The target is a STAS domain-containing protein from Pseudomonadota.

Target sequence: MIYLDCSGVHFGSQLDEKHLFEWAMEISGVLRWEQDTLVVRTNLSQASLRDLLALFSRYQIPMAQLSQFRTSKNEDWFAAPKTYWYNRVFGKPAR

Starting nanobody, numbered sequentially along the chain: QVQLVESGGGLVQAGDSLRLSCAASGRRFIILWLGWFRQAPGKERERVASINTYNGATDYADSVKGRFTISRDNAKRTLYLQMNTLKPEDTAVYYCAAGGYRGRIYWGQGTQVTVSS

Folding the sequences together gives this model.
Amino acid sequence: MIYLDCSGVHFGSQLDEKHLFEWAMEISGVLRWEQDTLVVRTNLSQASLRDLLALFSRYQIPMAQLSQFRTSKNEDWFAAPKTYWYNRVFGKPAR
Amino acid sequence: QVQLVESGGGLVQAGDSLRLSCAASGRRFIILWLGWFRQAPGKERERVASINTYNGATDYADSVKGRFTISRDNAKRTLYLQMNTLKPEDTAVYYCAAGGYRGRIYWGQGTQVTVSS
Repeated sequence: MIYLDCSGVHFGSQLDEKHLFEWAMEISGVLRWEQDTLVVRTNLSQASLRDLLALFSRYQIPMAQLSQFRTSKNEDWFAAPKTYWYNRVFGKPAR
Repeated sequence: QVQLVESGGGLVQAGDSLRLSCAASGRRFIILWLGWFRQAPGKERERVASINTYNGATDYADSVKGRFTISRDNAKRTLYLQMNTLKPEDTAVYYCAAGGYRGRIYWGQGTQVTVSS
């Protein structure tokens, strides 16, 4: 299992917070929330990983931890330099 | 308030099967996941199985994979744990659990399972 730290998210409203927690649980391969930690299967489908990338991007959750999902089978699309997430997932942190 | 009540525990012999039930009652809450935990004497409580209430994804502790099955009946508001091929090391108090937002966990009272050799 992979444990993703989602602490420190800023919510503009109660509904905004509700949607983060529920949206994450709708992603195939997401198992549960443990406080602000999202517990996820190691092997995600491409669709699920794209959903997780979008969720993290939208809520400004640190995306470098998503590099754990890189495999030889997904390298060609997931680690492609042209993706919108490449620098935030695989690049060096700005600070 | 969610109230969880386990049943189906007991004394069995190694190799036997048991089915645990957990009845949920109380007002409706947002429940993100349901699960079974267990605690053997002198040990910390450990997760046995969980089910995501939105996508249906299940997860099992390595020690029970292939032997235990978590399931639910949404209409009856009941969570199940089918325990096959029981071993003495499965002896514990089994707890039903429901996960809410931000680390909220609702616990049942527990039901004892004892597996003799």

All structures and binding outcomes here are computed, not measured.

Problem: The nanobody's Phe29, in CDR1, has no lasting contact with the target. What does Phe29→Asp do?

Solution: The mutant is more likely to bind, by the model, and becomes the reference. Asp29 also stays clear of the target, but the nanobody's Ser50 gains a hydrogen bond to target Arg32. Any benefit is probably indirect.

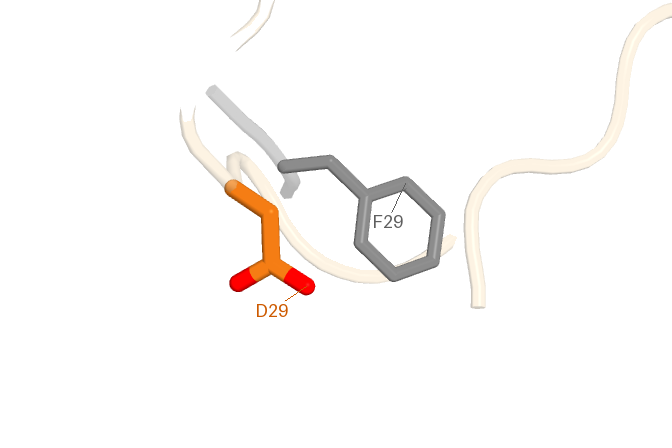
Phe29→Asp, with the old side chain gray and the new one orange; target residues, blue in these close-ups, are too distant to appear. Throughout, dashed lines are the polar contacts of just the one model drawn; the discussion ignores those that don't recur across predictions.

Problem: Ser50, in CDR2, now hydrogen-bonds to target Arg32. How does Ser50→Thr fare?

Solution: The modelled interface improves, and Thr50 is carried forward. It only grazes target Arg32, so the contacts do not explain the gain. Threonine keeps the hydroxyl, and its branched shape may steady the nanobody's strand.

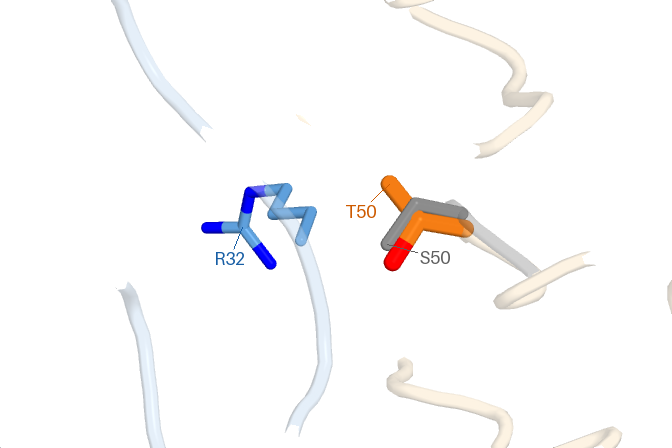
Ser50→Thr beside target Arg32.

Problem: Leu32, in CDR1, rests against target Phe21, Met25 and Trp33. What happens with Leu32→Ile?

Solution: The modelled interface deteriorates sharply. Ile32 still meets target Met25 and Trp33 but loses Phe21. The two side chains are isomers, so this hydrophobic patch seems sensitive to shape, with isoleucine branching closer to the backbone.

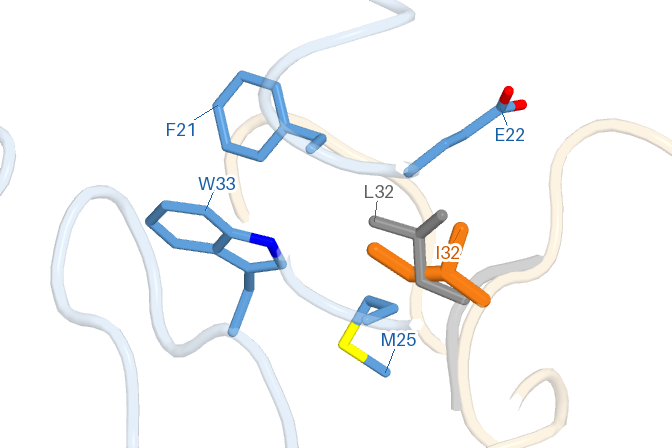
Leu32→Ile with target Phe21, Glu22, Met25 and Trp33.

Problem: Asp59, in CDR2, forms a salt bridge with target Arg32 and lies against target Met1 and Leu31. What is the effect of Asp59→Met?

Solution: By the model, this mutant is much less likely to bind. Met59 touches only target Met1. A neutral side chain cannot form the salt bridge, which may matter all the more because the nanobody's own Arg47 puts a like charge near target Arg32.

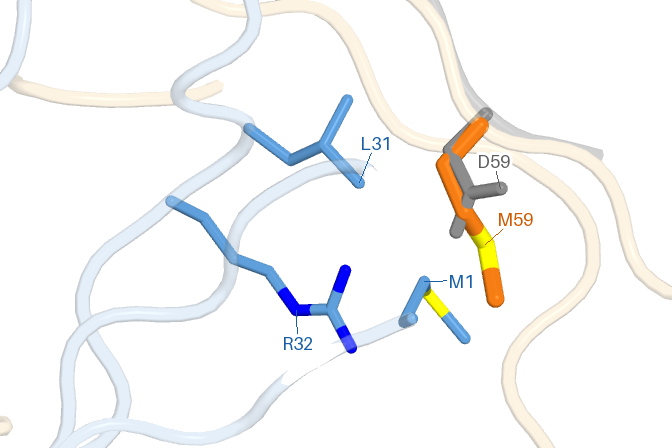
Asp59→Met with target Met1, Leu31 and Arg32.

Problem: Asn55, in CDR2, hydrogen-bonds to the target backbone at Met25, Ile27 and Val30. Where does Asn55→Asp lead?

Solution: It leads to a far poorer modelled interface. The pose shifts, and Asp55 merely brushes target Ile27, Ser28 and Gly29. The nanobody's Leu32 also leaves target Trp33, and its Tyr54 loses a hydrogen bond to target Glu22. Asparagine's amide can donate hydrogen bonds to backbone carbonyls, which a carboxylate would probably repel.

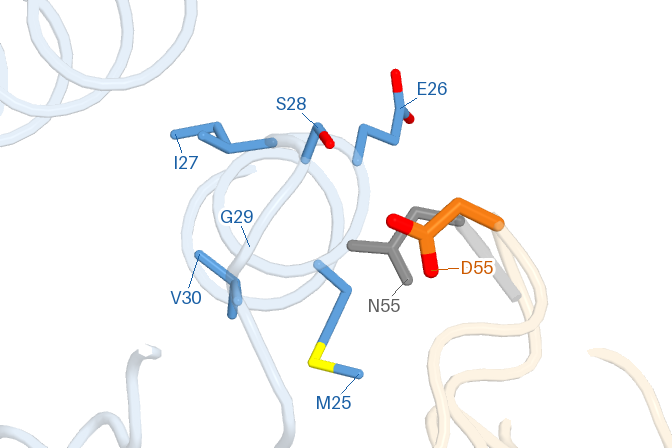
Asn55→Asp beside the target stretch from Met25 to Val30.

Problem: Ile30, in CDR1, makes no persistent contact. In CDR3, Tyr101 leans on target Lys18 and Phe21, and Lys104's predecessor, Arg104, skims target Gln35. What comes of Ile30→Arg + Tyr101→Arg + Arg104→Lys?

Solution: Binding becomes more likely, by the model, and this triple mutant is the new reference. The new side chains touch lightly: Arg30 at target Glu22, Arg101 at Gln14 and Glu17, and Lys104 at Gln35. The nanobody's Ile105 gains contact with target Glu34, while the Leu32 contact with target Trp33 and the Tyr54 hydrogen bond to target Glu22 disappear. Extra positive charge may suit this acidic surface, but no single mutation can take the credit.

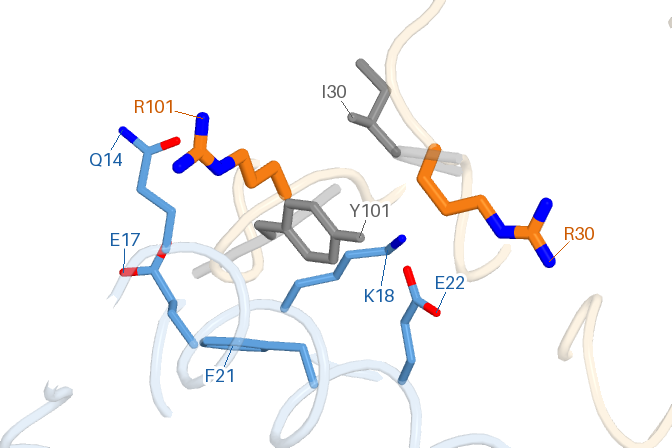
Tyr101→Arg and Ile30→Arg with target Gln14, Glu17, Lys18, Phe21 and Glu22.

Problem: Gly103, in CDR3, shares a backbone-to-backbone hydrogen bond with target Gln35. How does the design respond to Gly103→Arg?

Solution: The modelled interface deteriorates greatly. Arg103 forms salt bridges with target Glu17 and Asp36 and touches Gln35, and Arg101 reaches target Lys18. However, the backbone bond is gone, Arg102 no longer nestles against target Glu17, and Ile105 leaves target Glu34. The new charge pairs apparently cannot make up for disturbing the loop.

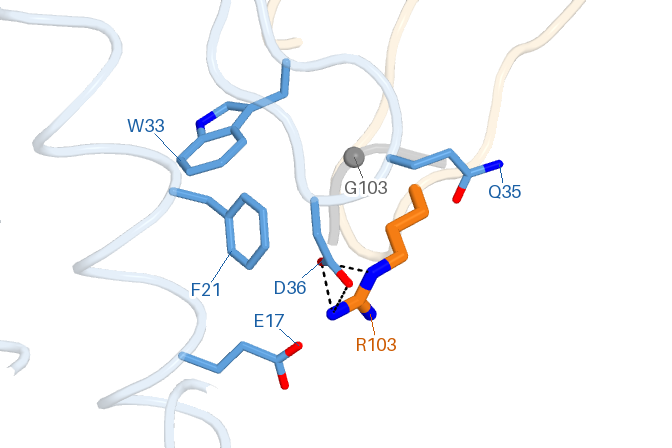
Gly103→Arg with target Glu17, Phe21, Trp33, Gln35 and Asp36.

Problem: Asn55 in the reference still bonds to the backbone of target Met25, Ile27 and Val30. What about Asn55→Ser?

Solution: This mutant is far less likely to bind, by the model, which cannot place it reliably on the target. Serine is neutral and can donate a hydrogen bond, but it is shorter. Together with the aspartate result, this suggests that the site needs both the reach and the donors of an amide.

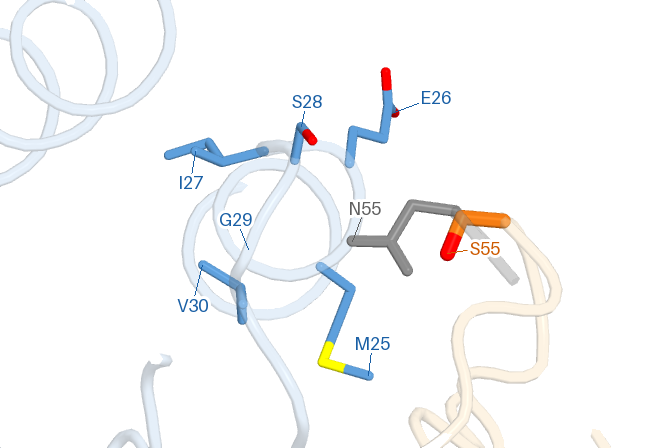
Asn55→Ser, laid onto the reference pose, beside target Met25 to Val30.

Problem: Leu32 now touches only target Met25. Arg102, in CDR3, lies against target Phe21 and Glu17, forming a salt bridge with the latter, and Gly103 bonds to the backbone of target Gln35. What does Leu32→Phe + Arg102→Asp + Gly103→Arg bring?

Solution: The result is a much weaker modelled interface. Phe32 spreads over target Phe21, Glu22, Met25 and Trp33. Arg103 keeps the backbone bond, touches target Phe21, Trp33 and Gln35, and pairs with Asp36. Asp102 holds no contact, the nanobody's Trp33 leaves target Met25, and Ile105 leaves target Glu34. An acid near target Glu17 is a plausible liability, but Gly103→Arg was very costly alone, so the blame cannot be divided.

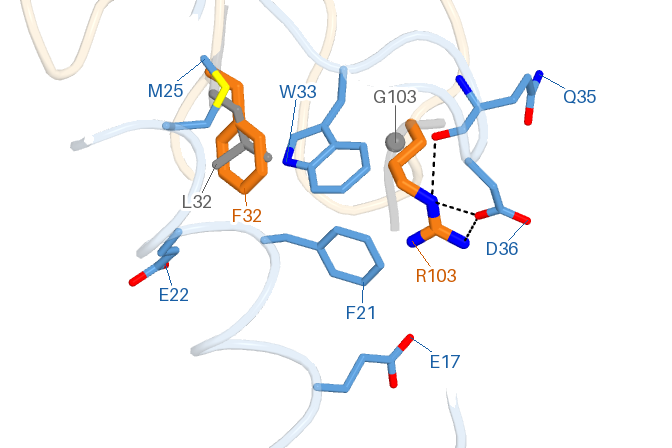
Gly103→Arg and Leu32→Phe with target Glu17, Phe21, Glu22, Met25, Trp33, Gln35 and Asp36.

Problem: Arg30 makes only glancing contact with target Glu22. What follows from Arg30→Thr?

Solution: The mutant is less likely to bind, by the model. Thr30 settles against target Glu22, Leu32 regains target Phe21 and Trp33, and Arg47 meets target Arg32. Meanwhile, the nanobody's Trp33 loses target Met25, and both the Gly103 backbone bond and the Ile105 contact vanish. Arginine may help through its charge, even without a close fit.

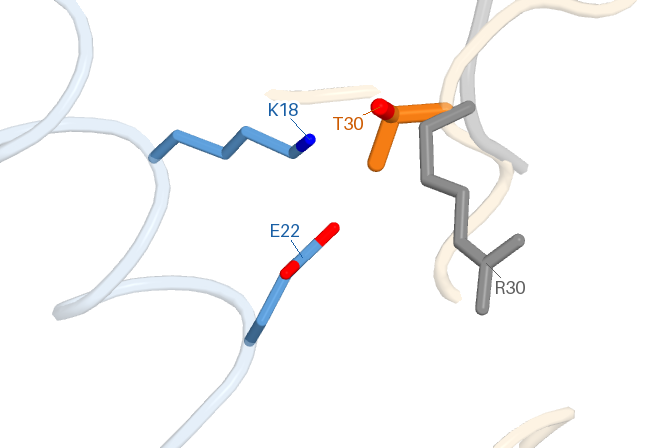
Arg30→Thr with target Lys18 and Glu22.

Problem: Asn52, in CDR2, touches target Met25 and hydrogen-bonds to the backbone of Met25 and Val30. Asp59 pairs with target Arg32, and Gly103 bonds to target Gln35. How does Asn52→Phe + Asp59→Val + Gly103→Tyr turn out?

Solution: Binding is far less likely, by the model, and no dependable arrangement of the complex emerges. Three polar anchors are changed at once, two of them to much bulkier rings. Lost bonds and crowding are both plausible causes.

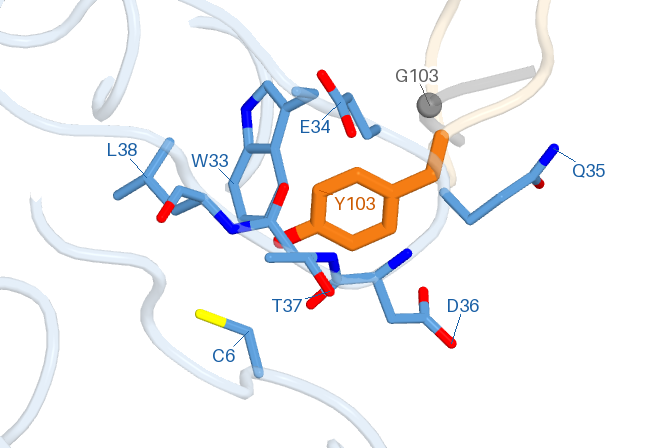
Gly103→Tyr, laid onto the reference pose, near target Cys6 and Trp33 to Leu38.

Problem: Lys104 has just a slight contact with target Gln35. What does Lys104→Tyr change?

Solution: The modelled interface deteriorates badly. Tyr104 finds no lasting partner. Leu32 and Tyr54 recover their earlier contacts, but the Gly103 backbone bond goes, as do the contacts of Ile105 with target Glu34 and of the nanobody's Trp33 with target Met25. Lysine may supply useful charge near target Glu34 and Asp36, or help CDR3 keep its shape.

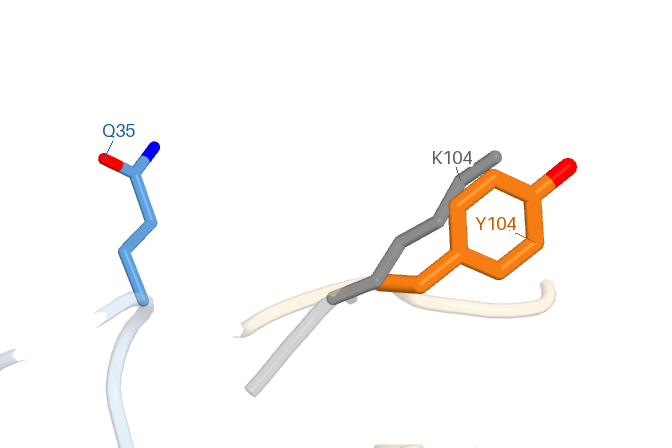
Lys104→Tyr beside target Gln35.

Problem: In the current reference, Thr50 sits against target Arg32 and hydrogen-bonds to it. What is the outcome of Thr50→His?

Solution: By the model, the mutant is much less likely to bind, and its position on the target is uncertain. Serine and threonine can both offer a small hydroxyl to that arginine. A histidine ring is probably too bulky for the space.

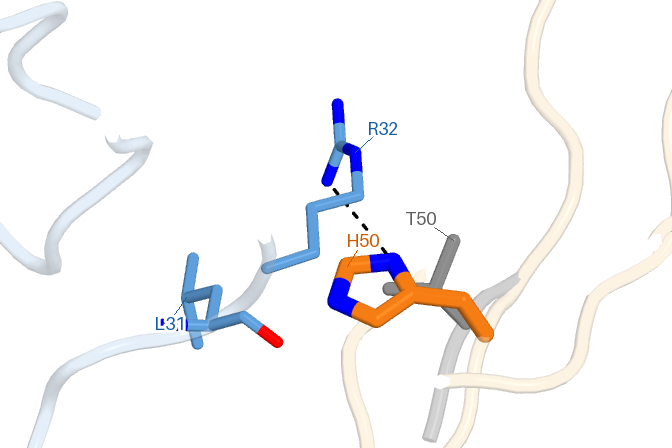
Thr50→His, laid onto the reference pose, with target Leu31 and Arg32.

Problem: Gly103 meets target Gln35 through its backbone. What does Gly103→Ala, the addition of one methyl group, do?

Solution: The modelled interface suffers a large setback. Ala103 has no stable contact, Arg102 stops resting against target Glu17, and Ile105 leaves target Glu34. Gains at Leu32, Tyr54 and Arg101 do not compensate. Since alanine and arginine both fare poorly, the loop probably relies on glycine's small size or backbone freedom.

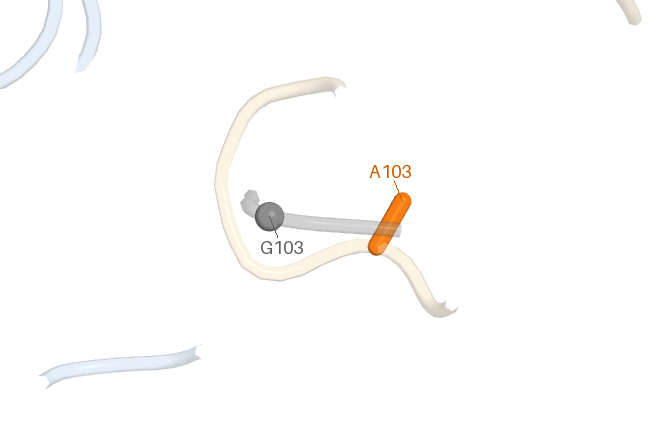
Gly103→Ala, with the reference nanobody laid onto the mutant's pose and no target residue near enough to draw.

Problem: Asn52 bonds to the backbone of target Met25 and Val30, Gly103 bonds to target Gln35, and Ile105 lies against target Glu34. How does Asn52→Leu + Gly103→Arg + Ile105→Met perform?

Solution: This combination is far less likely to bind, by the model, which settles on no trustworthy pose. Leucine is close to asparagine in size but lacks its hydrogen-bonding groups. With the costly Arg103 also present, little can be learned about Met105.

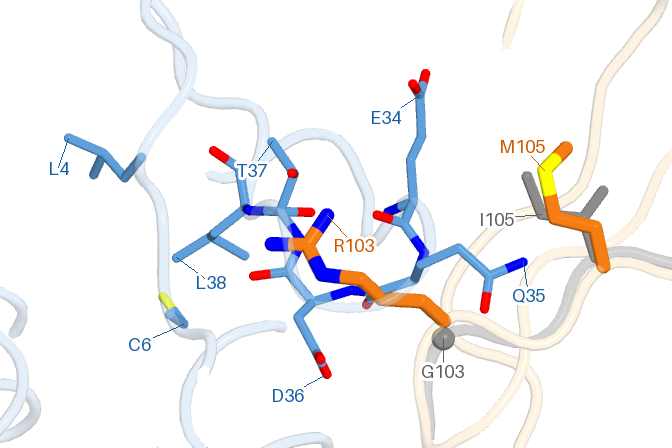
Gly103→Arg and Ile105→Met, laid onto the reference pose, near target Leu4, Cys6 and Glu34 to Leu38.

Problem: Arg101 grazes target Gln14 and Glu17, while Gly103 bonds to target Gln35 and Lys104 brushes it. What results from Arg101→Tyr + Gly103→Thr + Lys104→Gln?

Solution: The modelled interface deteriorates. Tyr101 covers target Lys18, Phe21 and Glu22, and both it and Tyr54 hydrogen-bond to that glutamate. Thr103 touches target Gln35 without the backbone bond, Gln104 has no regular contact, and Ile105 leaves target Glu34. Losing the glycine and two positive charges may outweigh the tyrosine's contacts, though these effects cannot be separated.

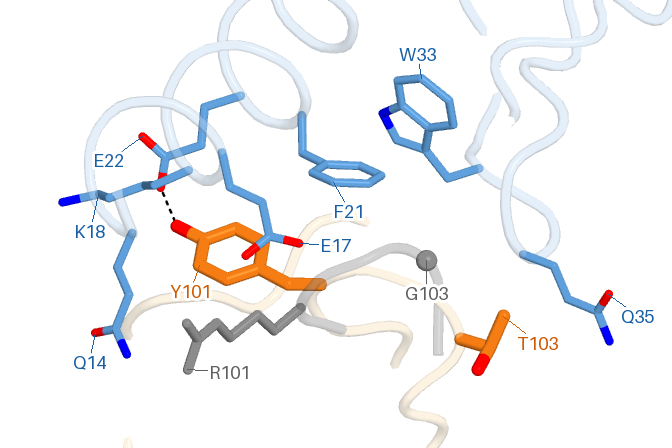
Arg101→Tyr and Gly103→Thr with target Gln14, Glu17, Lys18, Phe21, Glu22, Trp33 and Gln35.

Problem: Asn52 lies against target Met25 and bonds to the backbone there and at Val30. What does Asn52→Ser do on its own?

Solution: The mutant is much less likely to bind, by the model, and cannot be positioned with any certainty. Serine is probably too short to reproduce the amide's bonds. Phenylalanine and leucine, tried here alongside other mutations, lack that amide too.

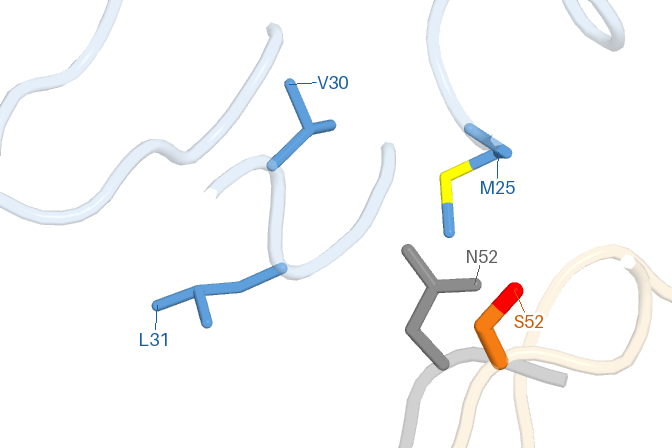
Asn52→Ser, laid onto the reference pose, with target Met25, Val30 and Leu31.

The best design overall carries Phe29→Asp + Ile30→Arg + Ser50→Thr + Tyr101→Arg + Arg104→Lys. By the model, it is far more likely to bind than the starting nanobody, and its interface is predicted with confidence.

Final sequence: QVQLVESGGGLVQAGDSLRLSCAASGRRDRILWLGWFRQAPGKERERVATINTYNGATDYADSVKGRFTISRDNAKRTLYLQMNTLKPEDTAVYYCAAGGRRGKIYWGQGTQVTVSS

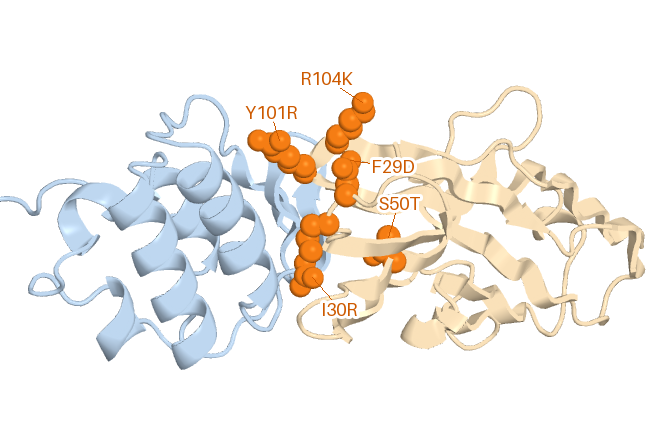
The final complex, with the target pale blue, the nanobody pale orange and the side chains that differ from the start as orange spheres.

Against this target, the predictions favor a binder that pairs precisely with exposed backbone. Asn52 and Asn55 supply amides to the target backbone at Met25, Ile27 and Val30, while Gly103 lets CDR3 bond to target Gln35. The nanobody's Trp33 and Thr58 add hydrogen bonds to target Trp33 and Arg41, respectively. Around target Met25, the favored design places Leu32, Trp33 and Tyr54, and Ile105 rests against target Glu34.

The predictions also favor matched charges. Target Arg32 is best served by an acid at nanobody position 59 and a small hydroxyl at 50, preferably threonine. Arg102 pairs with target Glu17, and positive side chains at 30, 101 and 104 appear to suit the nearby acidic surface.

The changes to avoid are replacing either asparagine, adding a side chain at 103, removing the acid at 59, and putting isoleucine at 32 or a ring at 50 or 104. New contacts tend not to pay off in the model when CDR3 loses its hold on target Glu34 and Gln35.